Mutations in a minibinder against a B12-binding domain-containing protein

The target is a B12-binding domain-containing protein from Candidatus Taylorbacteria.

Target sequence: MQTKRIACFGRHDGVLGDFDYDSMAMVKTLLREEGMELVELTEKDSHEHVVASREVDAFVFSGSIGSRDHQILRYLIGQNQDPSAEKRRRIAVVLGVASPREIFFHGHWVQELRKYPFTLATYIPLLAVRFVCE

Starting binder sequence: MKEEVKEMMVFAVEIAFGKKMGEKAKKILDKASDENIEEVEKAAKEIKELLKEEFKDDPELLPHAMVIANKAIGIIGAKAREKQAKKNQ

The predicted pose of the binder on its target:
Amino acid sequence: MQTKRIACFGRHDGVLGDFDYDSMAMVKTLLREEGMELVELTEKDSHEHVVASREVDAFVFSGSIGSRDHQILRYLIGQNQDPSAEKRRRIAVVLGVASPREIFFHGHWVQELRKYPFTLATYIPLLAVRFVCE
Amino acid sequence: MKEEVKEMMVFAVEIAFGKKMGEKAKKILDKASDENIEEVEKAAKEIKELLKEEFKDDPELLPHAMVIANKAIGIIGAKAREKQAKKNQ
Repeated sequence: MQTKRIACFGRHDGVLGDFDYDSMAMVKTLLREEGMELVELTEKDSHEHVVASREVDAFVFSGSIGSRDHQILRYLIGQNQDPSAEKRRRIAVVLGVASPREIFFHGHWVQELRKYPFTLATYIPLLAVRFVCE
Repeated sequence: MKEEVKEMMVFAVEIAFGKKMGEKAKKILDKASDENIEEVEKAAKEIKELLKEEFKDDPELLPHAMVIANKAIGIIGAKAREKQAKKNQ
């Protein structure tokens, strides 16, 4: 029962007819229920400080993920590939189910992400939370 | 490979529940013709039963799994019915 510090990136999406699908709110609620500490971003330089901080144990990307969040995601995946890294930090991506076309794109992207260690992409916030809390 | 309803269902299960569950879903869907909506809908119901059985011992996860499964199947089913309606014109 180890408290971890989890950083969450992304923005709340508008609800597409299902409030239970607000993945960022669900992820944060579930993380707090697990006793995890949420690392909150400040307004300006929080991304770089959070990513560089040894005090952040894992990352969740959820909701509306902008281009800066994608850049950070790629950096973190690359950091886990670096054999000289002291530790591996788990990365979870919570995707939204919205349209048939998105399911197709998500499928191909998940298959690519599966090639990287310590990385999970899923539609289910609870699975993402369990992954980063391990 | 336009509008393959079965492939979209396999992707949705794989994204939600992992590669093993996606492979199990694919085996169920291989029995259905992509051109026969009744067979695809029957396979979708079988996939929902597979999820219920697989996660019956995880009561915290099961409701989340069923919400996502119902949403994904609904979206994909609507697409399949739209495709069939165009073929029947």

All structures and outcomes here are computed predictions, and none comes from an experiment.

1. Q: What do p.Glu14Asp, p.Lys19Glu and p.Glu60Lys together do to the starting binder? A: Predicted binding is improved, and this mutant becomes the current lead. In helix 1, the shorter Asp14 keeps the salt bridge to target Arg114 and adds a backbone hydrogen bond to it. Position 19, in helix 2, only grazes that arginine before and after. Loop residue 60 gives up its salt bridge to target Arg130 but stays against Leu126, while binder Glu4 gains contact with target Phe104. No single mutation can be credited.

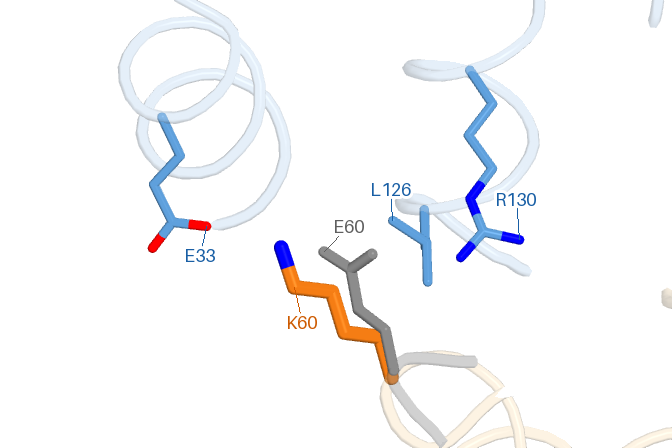
The p.Glu60Lys site near target Glu33, Leu126 and Arg130, with the old side chain gray, the new one orange and target residues blue. Here and below, any dashes link polar atoms that lie close in one sampled model; the discussion ignores those that don't recur across predictions.

2. Q: How does p.Lys79Tyr, in helix 4, compare with the current lead? A: Predicted affinity rises, so Tyr79 is carried forward. In the lead, Lys79 has no lasting contact with the target, whereas the tyrosine rests against target Pro100. An aromatic ring probably offers proline a better surface than a flexible, charged chain does.

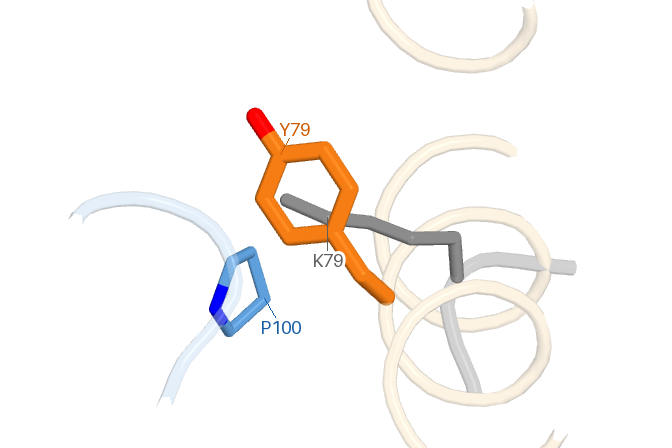
The p.Lys79Tyr site beside target Pro100, with the old binder laid onto the new pose.

3. Q: What follows from combining p.Ile15Asn, p.Phe17Leu and p.Glu19Tyr? A: Predicted binding is greatly reduced. Ile15 in helix 1 lies against target His106, Gly107, Val110, Thr122 and Tyr123, of which asparagine retains only Tyr123. Leu17 loses the phenylalanine's contact with target Ile124, and Tyr19 finds no stable partner. Backbone hydrogen bonds from binder Asp14 and Ala16 also disappear. Lost nonpolar contact is a likely cause, though the mutations are not separated.

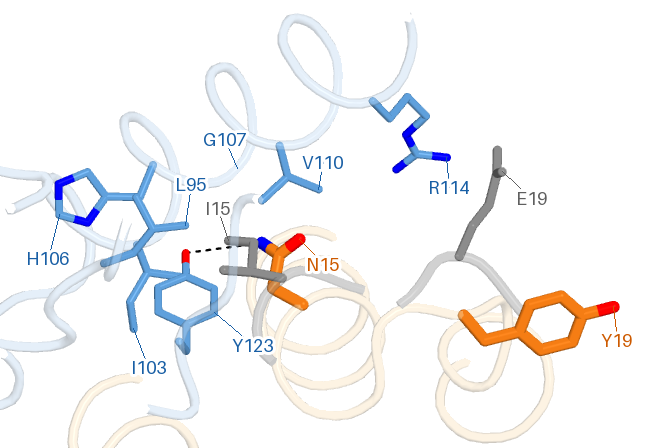
The p.Ile15Asn and p.Glu19Tyr sites with target residues including His106, Gly107, Val110, Arg114 and Tyr123.

4. Q: What is the effect of reversing a helix 1 charge with p.Asp14Lys? A: Predicted affinity falls sharply. Both the salt bridge and the backbone hydrogen bond to target Arg114 vanish, and lysine forms nothing steady in their place. It is plausibly repelled by the arginine. Contacts shift elsewhere too, with binder Glu4 and Glu7 leaving target Phe104.

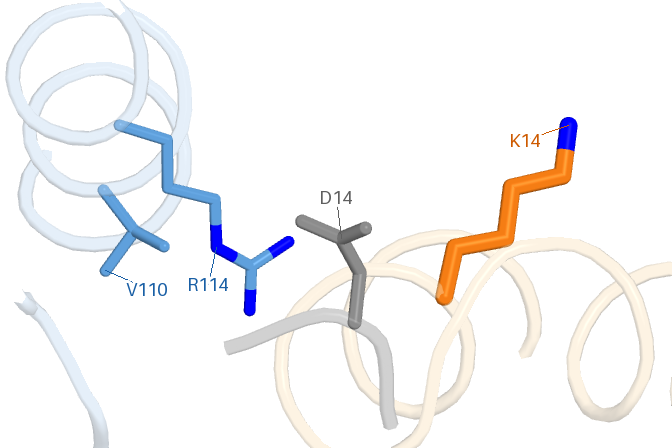
The p.Asp14Lys site with target Val110 and Arg114.

5. Q: How does the binder fare with p.Met8Lys and p.Ile47Leu? A: The pair is strongly disfavored by the calculation. Met8 in helix 1 spans target Pro100 and Phe104, while lysine touches only Phe104. Position 47, in helix 3, has no steady target contact with either side chain. A charge probably suits this nonpolar patch poorly, but an effect of Leu47 on the binder's fold cannot be excluded.

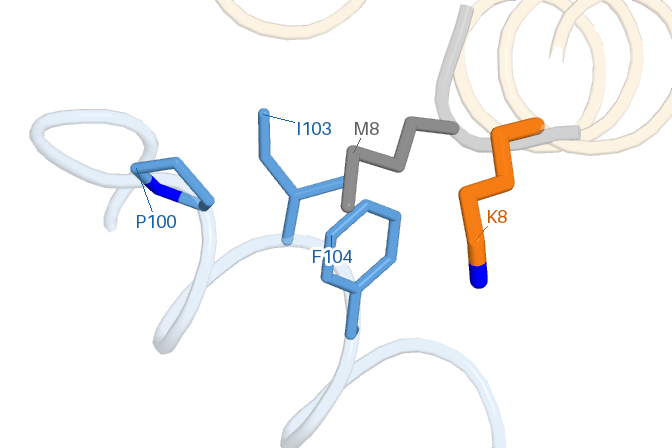
The p.Met8Lys site with target Pro100, Ile103 and Phe104.

6. Q: What happens with p.Phe11His, p.Ile15Arg and p.Leu61Glu? A: Predicted binding is far weaker, and the mutant cannot be placed reliably on the target. In the lead, Phe11 covers target Phe104, Gly107 and His108, Ile15 fills the neighboring patch, and Leu61 in helix 4 meets target Leu126 and Leu127. Making all these side chains polar or charged probably removes much of the hydrophobic interface.

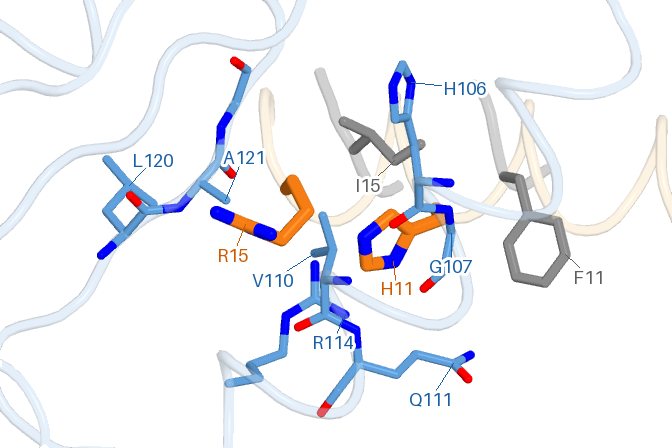
The p.Ile15Arg and p.Phe11His sites near target His106, Gly107, Val110, Gln111 and Thr122, with the mutant laid onto the earlier design's pose.

7. Q: What comes of pairing p.Asp58Gln with p.Lys71Ile? A: The combination is expected to hurt severely, and its binding position is uncertain. In the lead, loop residue Asp58 forms a salt bridge with target Arg130, and Lys71 in helix 4 forms one with target Asp20. Neither replacement is charged, so the loss of these pairings is a reasonable explanation.

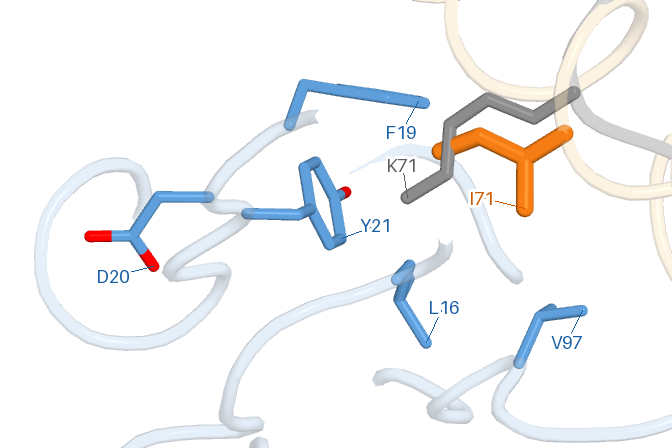
The p.Lys71Ile site with target Leu16, Phe19, Asp20, Tyr21 and Val97.

8. Q: How do p.Phe11Met, p.Ala16Gln and p.Lys71His perform together? A: Predicted affinity falls steeply. Met11 keeps target Gly107 and reaches Ile103, but leaves Phe104 and His108. Gln16 keeps target Tyr123 while losing Ile124 and the alanine's backbone hydrogen bond to Thr122. His71 trades the salt bridge to target Asp20 for contact with Phe19 and Val97. Any of these changes could contribute.

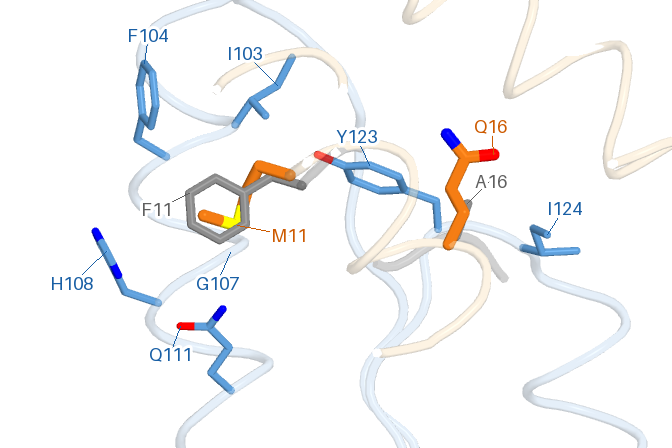
The p.Phe11Met and p.Ala16Gln sites with target residues including Ile103, Phe104, Gly107, Tyr123 and Ile124.

9. Q: What results from p.Glu4Ser with p.Asp58Ser? A: Predicted binding is much weaker, with no dependable model of the complex. In the lead, Glu4 in helix 1 leans on target Phe104 and Asp58 pairs with target Arg130. Serine is short and neutral, so it may be unable to fill either role.

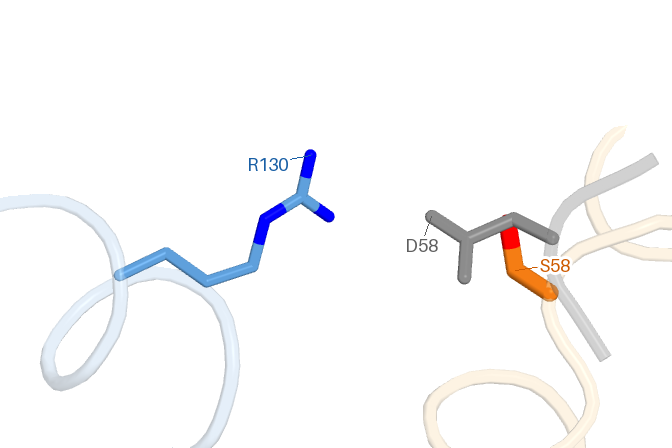
The p.Asp58Ser site with target Arg130.

10. Q: What does p.Asp58Gln do alone? A: Predicted binding is reduced. The salt bridge to target Arg130 dwindles to a glancing contact, suggesting that the negative charge matters. Binder Lys60 also loses its salt bridge to target Glu33, and binder His64 leaves target Met26. The drop is smaller than in mutant 7, which implies that p.Lys71Ile adds a cost there.

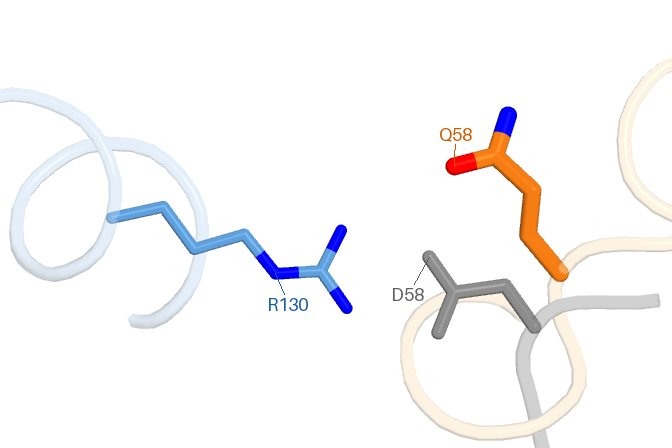
The p.Asp58Gln site with target Arg130.

11. Q: How do p.Asp14Glu and p.Tyr79Leu affect the lead? A: Predicted binding is greatly reduced. Glu14 keeps the salt bridge to target Arg114 but not the backbone hydrogen bond, and Leu79 still touches target Pro100. Binder Ala16 loses its hold on target Thr122 and Tyr123. The longer acid may displace the end of helix 1, although the lost aromatic ring could matter as well.

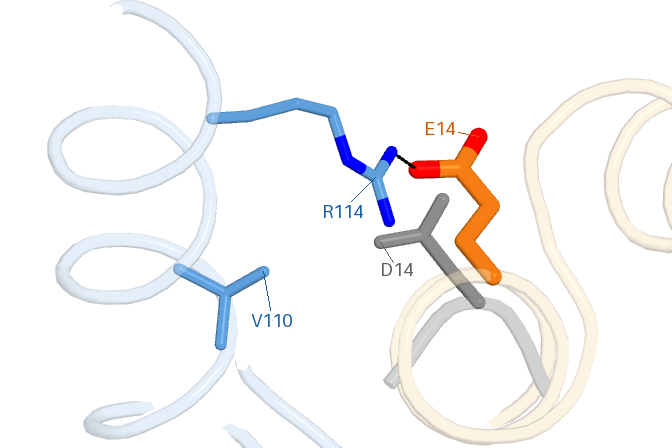
The p.Asp14Glu site with target Val110 and Arg114.

12. Q: What is the outcome of p.Ala16Val, near the end of helix 1? A: Predicted affinity falls a long way. Valine stays against target Tyr123 but loses Ile124 and the backbone hydrogen bond to Thr122, as glutamine does in mutant 8. New contacts elsewhere, such as binder Ile68 with target Val97, do not compensate. The site seems to need a small side chain that lets the backbone approach closely.

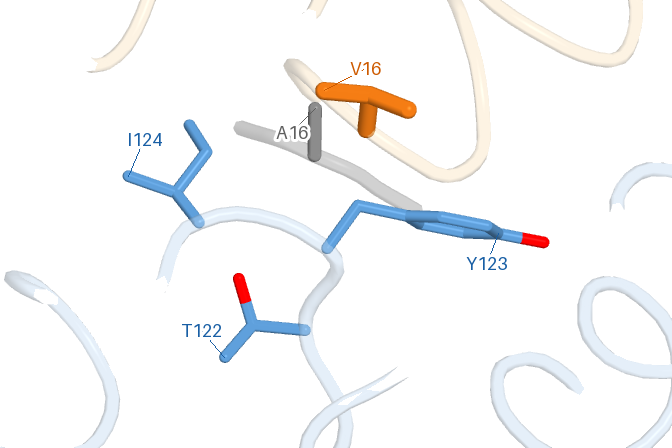
The p.Ala16Val site with target Thr122, Tyr123 and Ile124.

13. Q: What does p.Gly18Ala do in the loop between helices 1 and 2? A: It is strongly disfavored by the calculation, which gives no trustworthy placement. Gly18 only brushes target Arg114, so contacts do not explain the result. Glycine can adopt backbone angles that are difficult for alanine, and this turn may require them.

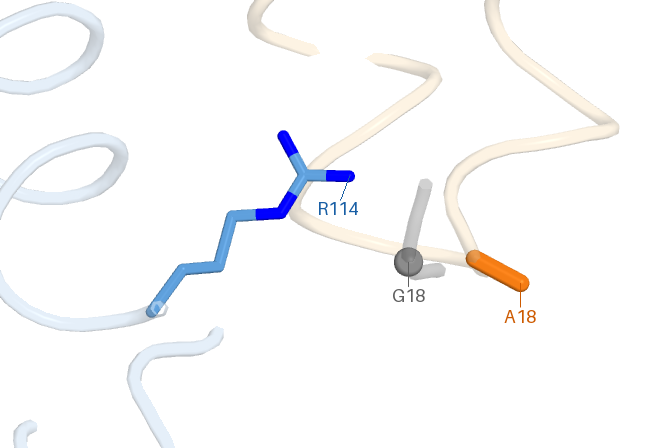
The p.Gly18Ala site with target Arg114.

14. Q: How does a mutant with p.Phe11His and p.Asp58Trp compare? A: Predicted binding is far weaker, and the complex is poorly defined. Histidine puts a polar ring where Phe11 meets target Phe104, Gly107 and His108, and tryptophan cannot form a salt bridge with target Arg130. Mutant 6 also carries His11 and fares similarly, but neither isolates it.

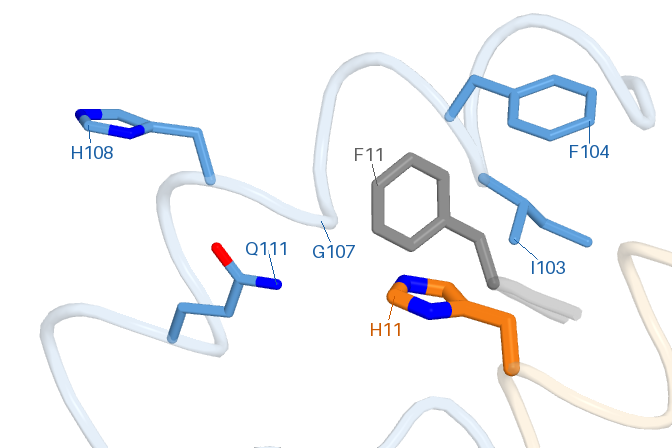
The p.Phe11His site with target Ile103, Phe104, Gly107, His108 and Gln111.

15. Q: What happens when p.Phe11Ile is joined by p.His64Gln? A: Predicted binding is stronger, and this mutant becomes the current lead. Ile11 keeps target Phe104 and exchanges Gly107 and His108 for the nonpolar Ile103. In helix 4, Gln64 leaves target Met26 but stays against Leu126 and forms a hydrogen bond to its backbone. Binder Glu4 and Glu19 gain salt bridges to target Arg101 and Arg114, respectively, while binder Lys60 and Ile68 lose contact with target Leu126 and Tyr123. The credit belongs to the pair.

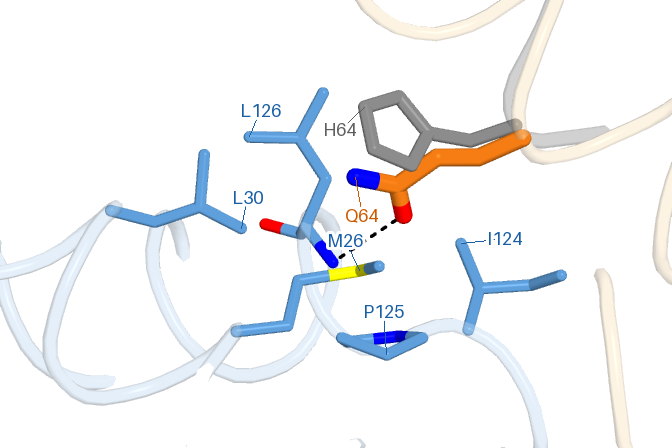
The p.His64Gln site with target Met26, Leu30, Ile124, Pro125 and Leu126.

16. Q: What is the effect of p.Met21His in helix 2? A: Predicted binding is essentially unchanged, and the lead keeps Met21. Neither side chain engages the target steadily, which probably explains the tolerance. Binder Ile15 slips away from target Gly107 without an evident cost.

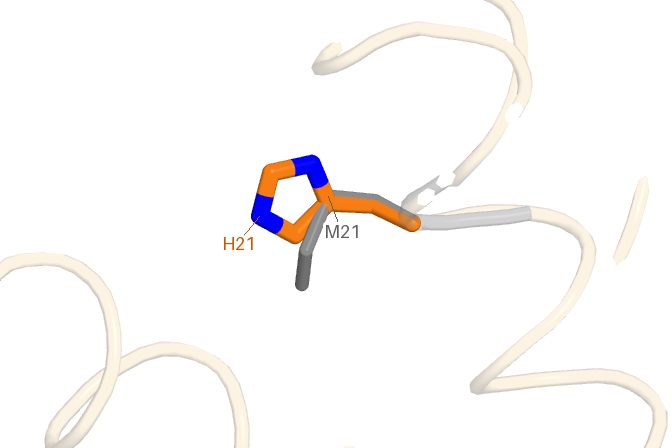
The p.Met21His site, with no target residue close enough to be drawn.

17. Q: How do p.Asp58Tyr and p.Ala72Phe fare together? A: Predicted affinity falls sharply. Tyr58 touches target Arg130 without the salt bridge. In helix 4, Ala72 only skims target Val97, whereas phenylalanine reaches Phe19, Val97, Ile103 and Tyr123. However, binder Lys71 loses its hydrogen bond to the Val97 backbone, and binder Ile75 leaves Val97 too. The ring may crowd its neighbors, though its effect cannot be separated from the lost charge.

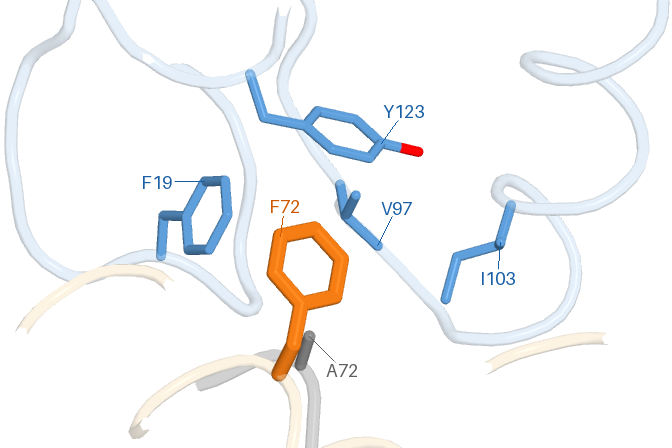
The p.Ala72Phe site with target Phe19, Val97, Ile103 and Tyr123.

The best design overall is mutant 15, which carries p.Phe11Ile, p.Glu14Asp, p.Lys19Glu, p.Glu60Lys, p.His64Gln and p.Lys79Tyr. Its predicted binding is far stronger than that of the starting binder, and its interface is modelled with confidence.

Final binder sequence: MKEEVKEMMVIAVDIAFGEKMGEKAKKILDKASDENIEEVEKAAKEIKELLKEEFKDDPKLLPQAMVIANKAIGIIGAYAREKQAKKNQ

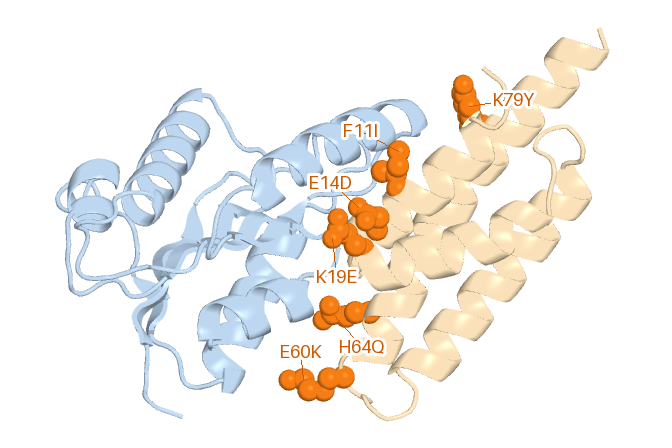
The whole final complex, with the target pale blue, the binder pale orange and side chains that differ from the start as orange spheres.

Against this target, the predictions favor a hydrophobic center supplied by binder helices 1 and 4. Met8, Ile11 and Ile15 cover the target surface from Pro100 to Val110, and Phe17 and Ile68 meet target Ile124. Leu61 lies against target Leu126 and Leu127, with Gln64 bonding to the Leu126 backbone. Ile75 and Ile76 contact target Val97 and Ile103, respectively, and tyrosine is favored over lysine at binder position 79, beside target Pro100.

Around that center, the predictions favor complementary charges: binder Asp14 and Glu19 toward target Arg114, Asp58 toward Arg130, Glu4 toward Arg101, and Lys71 toward Asp18 or Asp20. They also favor keeping the binder's small Ala16 and Gly18. The clearest changes to avoid are a positive charge at binder position 14, loss of the acid at 58, and larger side chains at 16 or 18. Polar replacements at 8, 11, 15 and 61, and a bulky ring at 72, are also disfavored, though only in combination with other mutations.